The binder covers a largely helical surface of a DUF2249 domain-containing protein from Rhodospirillum rubrum, where a patch of nonpolar side chains lies alongside acidic residues and arginines. The binder is a nanobody of 113 residues. All structures and binding effects described here are computed, and none has been measured.

Target sequence: MDDDTSPDLDLRGLAPPAPMVAILTRIDEGRATAPFTVTLPHYPAPLFEELERRGWDADVLSVGLDGARLRLFPARRR

Starting nanobody: QVQLQESGGGLVQAGGSLRLSCAASGNTSLFKNVGWYRQAPGKEREFVAAILALGSIFYADSVKGRFTISRDNAKNTVYLQMNSLKPEDTAVYYCASSFMEYWGQGTQVTVSS

Predicted complex (target, then binder):
Amino acid sequence: MDDDTSPDLDLRGLAPPAPMVAILTRIDEGRATAPFTVTLPHYPAPLFEELERRGWDADVLSVGLDGARLRLFPARRR
Amino acid sequence: QVQLQESGGGLVQAGGSLRLSCAASGNTSLFKNVGWYRQAPGKEREFVAAILALGSIFYADSVKGRFTISRDNAKNTVYLQMNSLKPEDTAVYYCASSFMEYWGQGTQVTVSS
């Protein structure tokens, strides 16, 4: 509940592809906590593929006119 | 922490080219995904291009086909080749890493008509 109302990254206001780049950067640089939450102005189409390439996955917490909220986490296969 | 230094900016006529460099020093584990951003006077900073550790590259629509981002991992340096420059490309260009947490001081690009 509290995790869902306080995202680790609020990326609204960024034009594509900047929100996805921000998310992947946190993961690729080893700074992501697991899990972490993001709020996006809209869901960028290639994000799940880029997450999969990195061994990560996502749950969609909400989608609305104000954007989408995701919870990102490492997939359990190493 | 990581330190970023941009270079390569300058004055160029429309239609010309410049190559910007962003060199990293310090903790280069924070220099895996690198982006270029720009800010023109009176405008908000905007995304230009990014290159990710796994090789994916993204561009803002306004620069696709004219700008090329690349990296040299041995030198911990990322480049932005800017071709077919237009007056609207005039801005201070910044590189950033670590989820836009670390920024260089910027390099001015001025494109005259």

Numbering is sequential along each chain and follows no antibody convention. In the starting model, the binder's framework residue Phe47 and CDR2 residues Ala50, Leu52 and Phe58 cover the nonpolar patch, formed by target Pro17, Ala18, Met20, Val21 and Leu24. Binder Leu54 and Ser56 reach the helix carrying target Glu50, Arg53 and Arg54. In CDR1, Asn33 hydrogen-bonds to target Thr25 and Asp28, while CDR3 supplies the ring of Phe99 and polar contacts with target Arg31. Each trial mutates the current lead, the best design up to that point.

The predicted effect of p.Met100Glu, the first trial, is that binding becomes neither stronger nor weaker. In CDR3, Met100 only grazes target Leu14, and glutamate finds no lasting partner. Binder Phe58 gains a contact with target Glu50, without evident benefit. The starting design remains the current lead.

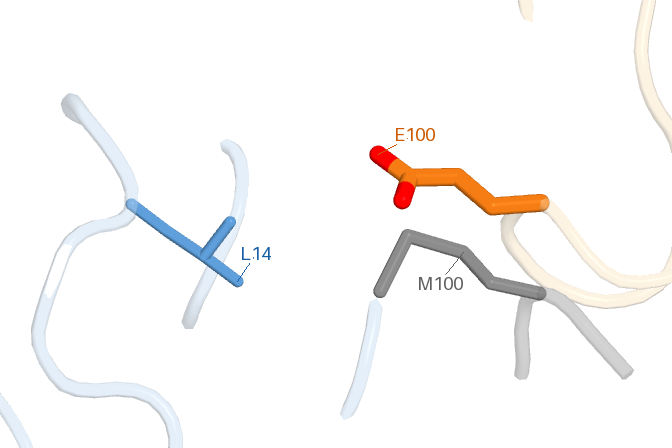
Close-up of p.Met100Glu near target Leu14, with the old side chain in gray, the new in orange and the target in blue. In every panel, a dashed line is a polar contact in that particular model; the text goes by what most predictions agree on, which may be fewer bonds.

With p.Glu101Leu on the binder, predicted binding stays level with the current lead. The CDR3 glutamate forms a salt bridge with target Arg31, which leucine merely brushes. The bridge may be worth little, as is common when ion pairs compete with water. The mutation is not kept.

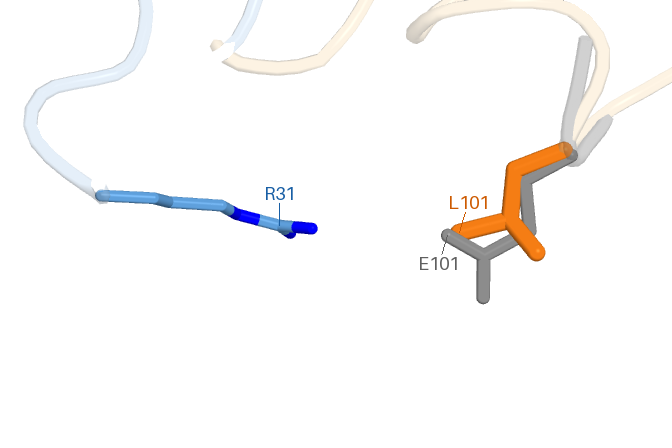
The p.Glu101Leu site and target Arg31, with the old binder superimposed on the new pose.

The binder bearing p.Leu30Ala is predicted to perform like the current lead, which stays in place. Leu30 in CDR1 rests against target Arg31, whereas alanine only skims target Glu29. A large side chain therefore appears dispensable here.

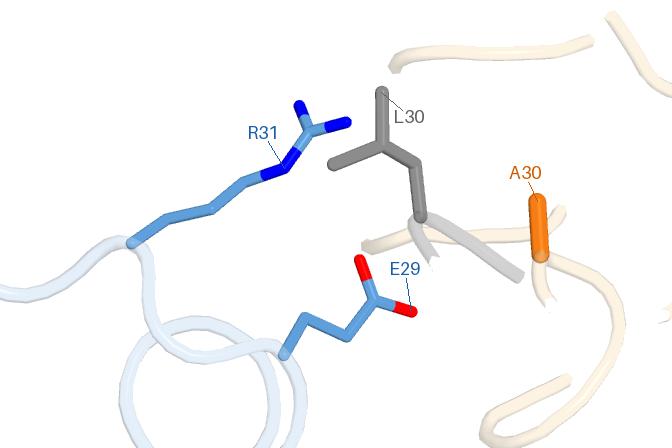
The p.Leu30Ala site beside target Glu29 and Arg31.

The p.Glu101Tyr mutation leaves predicted affinity about the same and is not retained. Tyrosine gives up the salt bridge to target Arg31 and makes no persistent contact in its place, further suggesting that the bridge adds little.

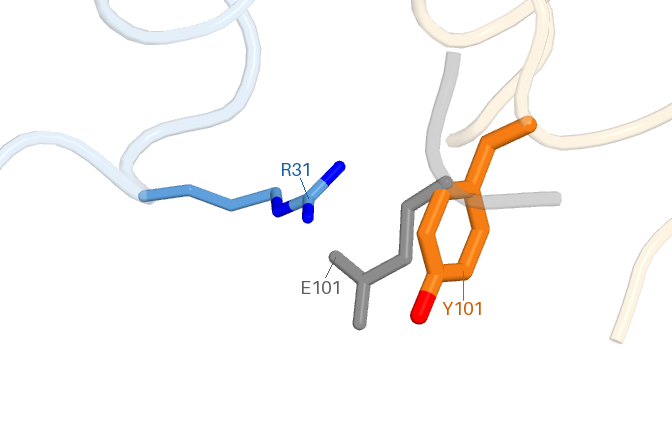
Close-up of p.Glu101Tyr with target Arg31.

Within CDR2, p.Leu52Asn is predicted to disfavor binding strongly and is discarded. Leucine lies against target Leu24, but the asparagine variant cannot be placed reliably on the target. As the two side chains are similar in size, polarity is the probable cause: an amide pressed against hydrocarbon loses its hydrogen bonds to water without replacing them.

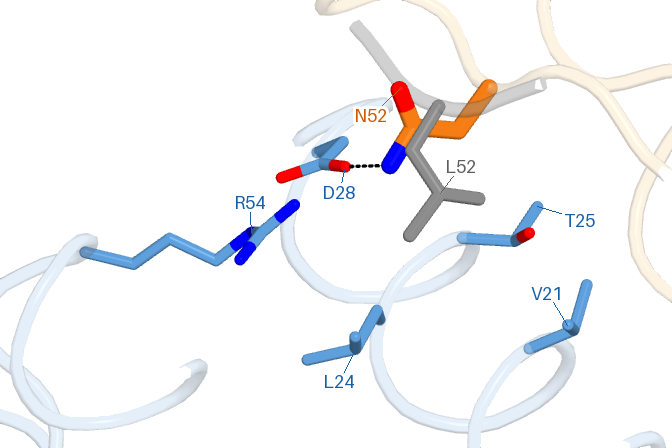
The p.Leu52Asn site among target Val21, Leu24, Thr25, Asp28 and Arg54.

For p.Glu101Lys, computed affinity is flat, and the current lead stands. Lysine loses the salt bridge to target Arg31 and has no stable partner, while binder Asn33 loses its packing against target Thr25. With leucine, tyrosine and even a reversed charge tolerated, binder position 101 seems peripheral.

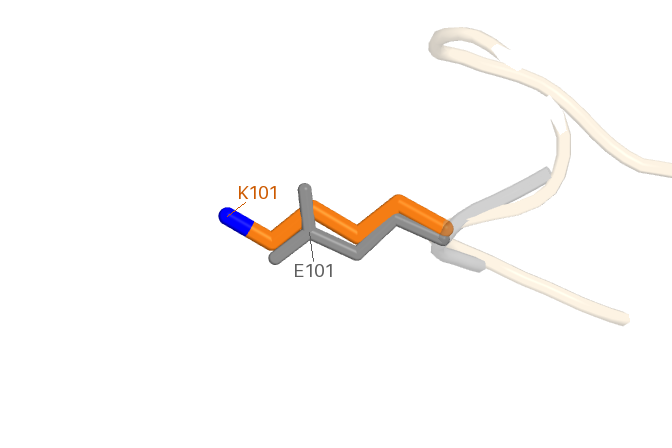
The p.Glu101Lys site, with the old binder superimposed on the new pose and no target residue near enough to draw.

The predicted effect of p.Ile57Thr is much stronger binding, and this variant becomes the current lead. Neither isoleucine nor threonine at this CDR2 position keeps contact with the target, so direct interactions do not explain the gain. Elsewhere, binder Lys32 now lies against target Asp28, and binder Asn33 loses its packing against target Thr25. The smaller, more polar threonine may alter how the loop settles, although this is only an inference.

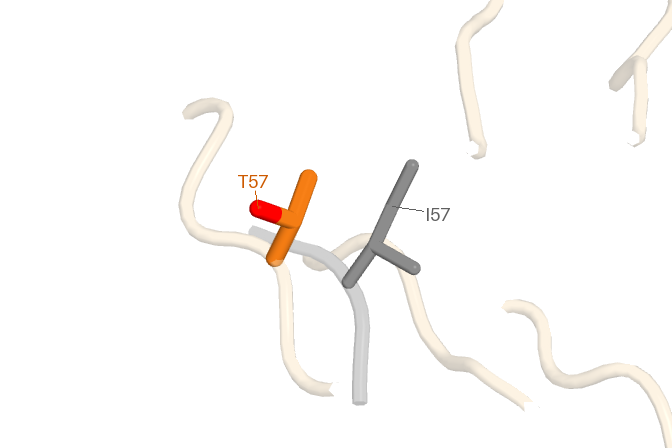
Close-up of p.Ile57Thr, with no target residue near enough to draw.

With p.Ser56Leu on the binder, predicted binding rises above that of the current lead. Serine in CDR2 hydrogen-bonds to target Glu50 and Arg53, whereas leucine rests against Glu50. Binder Phe58 also regains contact with target Pro17. Charged side chains have hydrocarbon stems, and covering one may be worth more than hydrogen bonds that water can also supply. The mutation is carried forward, making p.Ser56Leu/p.Ile57Thr the current lead.

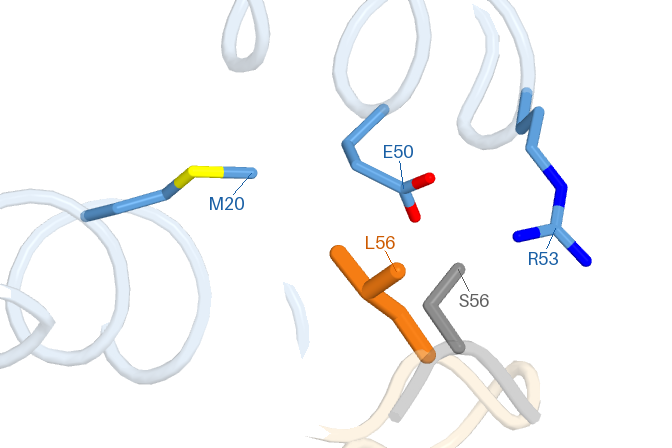
The p.Ser56Leu site with target Met20, Glu50 and Arg53.

The binder bearing p.Lys32Phe is predicted to underperform the current lead and is set aside. Lys32 in CDR1 both lies against target Asp28 and hydrogen-bonds to its backbone. Phenylalanine preserves the packing, but its ring cannot donate that bond, which plausibly accounts for the decline.

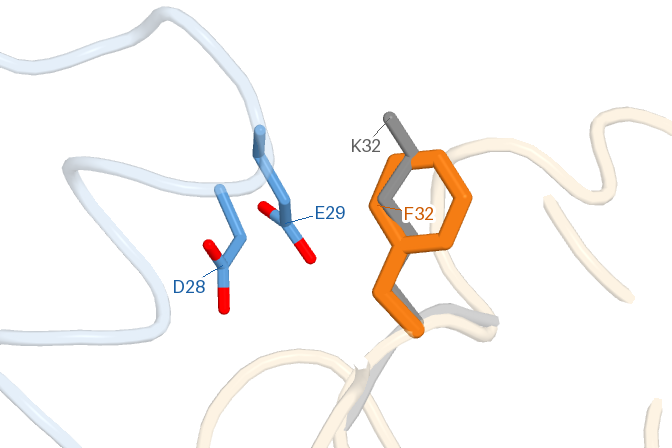
Close-up of p.Lys32Phe beside target Asp28 and Glu29.

The p.Phe99Arg mutation severely compromises predicted affinity and is not kept. In the current lead, this CDR3 ring spans target Ala18, Val21, Ala22 and Thr25 along a helix face. With arginine, no dependable binding arrangement emerges. These small, uncharged target residues probably offer too little compensation for burying a positive charge.

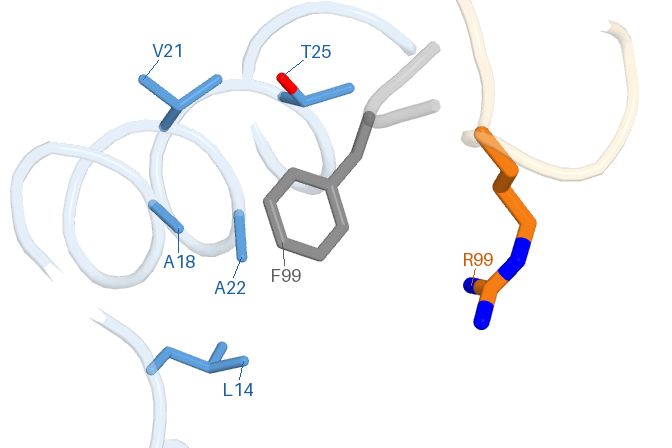
The p.Phe99Arg variant superimposed on the earlier design's pose, with target Leu14, Ala18, Val21, Ala22 and Thr25.

Within CDR2, p.Leu54Ala is expected to disfavor binding greatly, leaving the current lead in place. Leu54 nestles against target Arg53 and Arg54, and its backbone hydrogen-bonds to Arg53. The placement of the alanine variant is uncertain. Alanine has the same backbone groups, so the loss suggests that leucine's bulk is needed to cover the arginine stems and perhaps to position that bond.

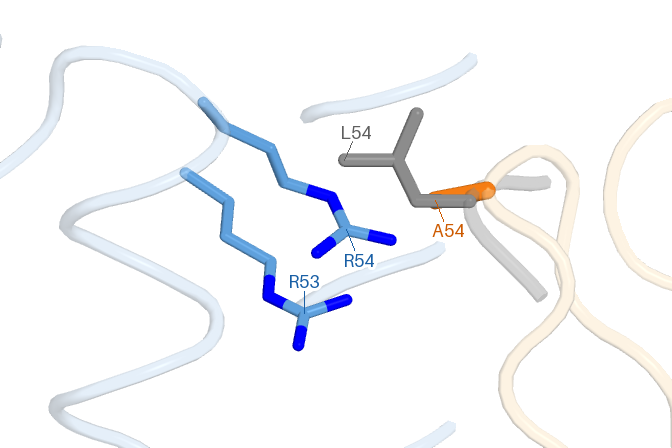
The p.Leu54Ala site with target Arg53 and Arg54.

For p.Leu54Trp, computed affinity is down, though less than with alanine, and the mutation is dropped. Tryptophan still lies against target Arg53 and Arg54 but lacks the backbone hydrogen bond, and a new contact between binder Leu30 and target Glu29 does not make up the difference. Bulk appears useful here, yet the large ring may displace the backbone.

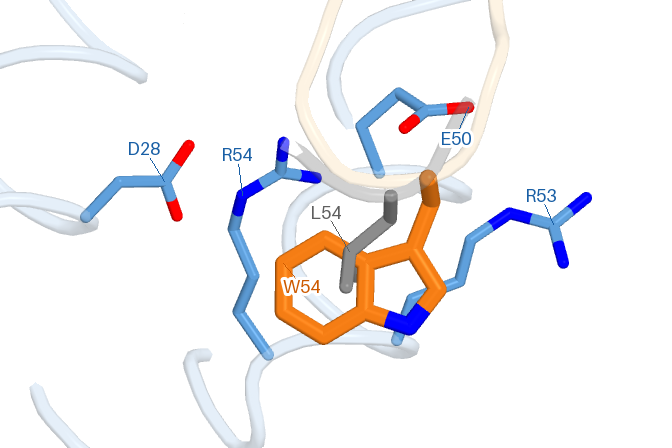
Close-up of p.Leu54Trp among target Asp28, Glu50, Arg53 and Arg54.

The predicted effect of p.Ser98Asp is much weaker binding, so serine stays. This CDR3 residue, which hydrogen-bonds to target Arg31 in the starting model, bonds to target Glu29 in the current lead. The aspartate variant yields no trustworthy model of the complex. A reasonable inference is that it removes a hydrogen-bond donor and sets two repelling carboxylates side by side.

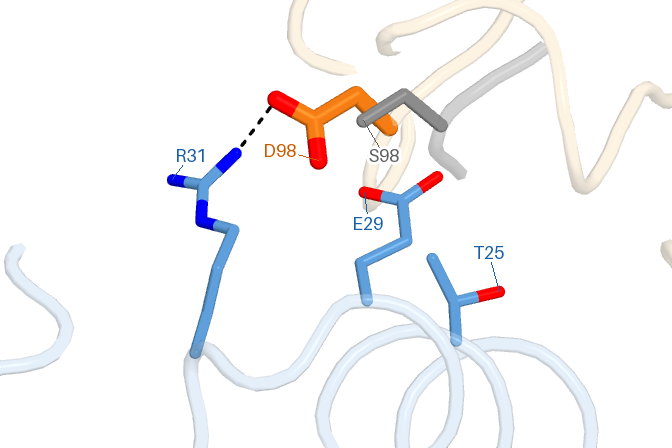
The p.Ser98Asp site with target Thr25, Glu29 and Arg31.

With p.Phe58Ile on the binder, predicted binding is essentially unchanged, and the current lead is retained. The CDR2 phenylalanine covers target Pro17, Met20 and Val21, while isoleucine reaches only Pro17. A nonpolar contact with the proline may suffice, with the ring's wider reach adding little.

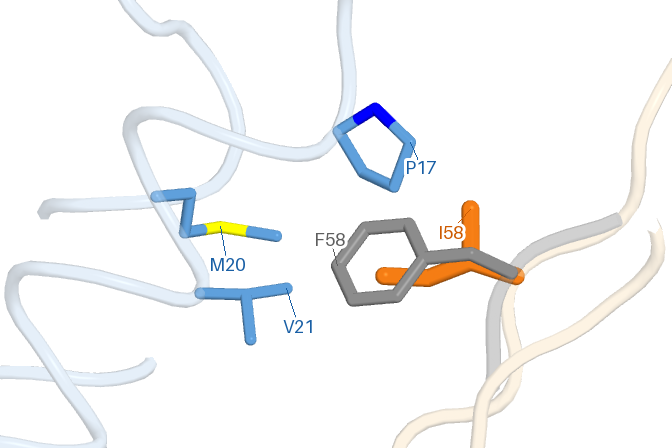
Close-up of p.Phe58Ile beside target Pro17, Met20 and Val21.

The binder bearing p.Phe99Leu is predicted to fall short of the current lead and is not adopted. Leucine keeps contact with target Ala22 and Thr25 and adds Arg26, but loses Ala18 and Val21. The penalty is milder than with arginine, suggesting that nonpolar character meets part of the requirement and the breadth of the ring supplies more.

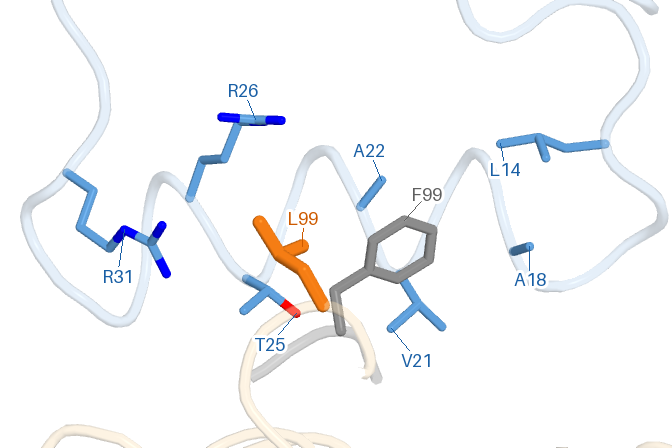
The p.Phe99Leu site among target Leu14, Ala18, Val21, Ala22, Thr25, Arg26 and Arg31.

The p.Lys32Glu mutation sharply compromises predicted affinity and is discarded. Glutamate loses lysine's hydrogen bond to the backbone of target Asp28 and scarcely reaches that residue. Binder Asn33 and Leu52 regain packing against target Thr25 and Leu24, respectively, without rescuing the design. Repulsion from target Asp28 and Glu29 could explain why glutamate fares worse than neutral phenylalanine.

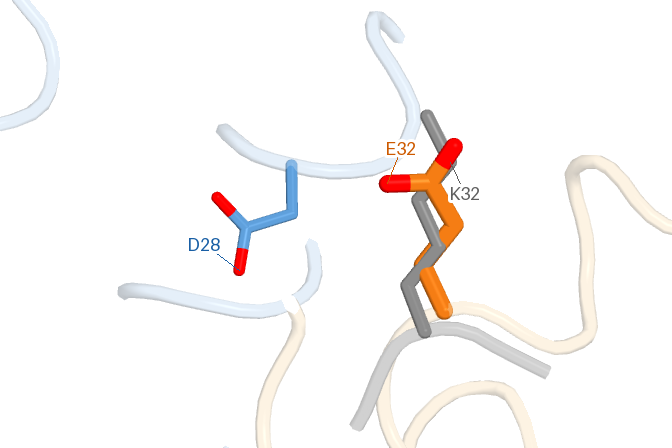
Close-up of p.Lys32Glu with target Asp28.

The best design overall is p.Ser56Leu/p.Ile57Thr. It is predicted to bind far better than the starting nanobody, and its interface is modelled with confidence.

Final nanobody: QVQLQESGGGLVQAGGSLRLSCAASGNTSLFKNVGWYRQAPGKEREFVAAILALGLTFYADSVKGRFTISRDNAKNTVYLQMNSLKPEDTAVYYCASSFMEYWGQGTQVTVSS

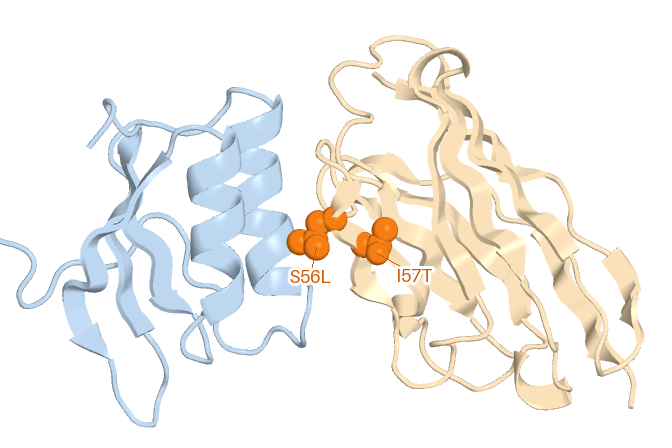
The whole final complex, with the target in pale blue, the binder in pale orange and the p.Ser56Leu/p.Ile57Thr side chains as orange spheres.

Against this target, the predictions favor well-fitted nonpolar side chains on the helices, with hydrogen-bond donors facing target Asp28 and Glu29. The nonpolar patch is best served by a broad ring at binder position 99 and leucine at 52, while 58 accepts phenylalanine or isoleucine. Along target Glu50, Arg53 and Arg54, leucine is favored at binder positions 54 and 56. Threonine is favored at binder position 57, apparently for an indirect reason. The preferred donors are binder Lys32 and Ser98. Binder Asn33 and Phe47 also stay in contact, though their importance is untested.

The predictions argue against acidic residues at binder positions 32 and 98, polar or charged replacements at 52 and 99, and a much smaller or larger side chain at 54. Phenylalanine at 32 and leucine at 99 also carry a cost. Binder positions 30, 100 and 101 tolerate every substitution tried, so the starting contacts they make with target Leu14 and Arg31 appear to need little protection.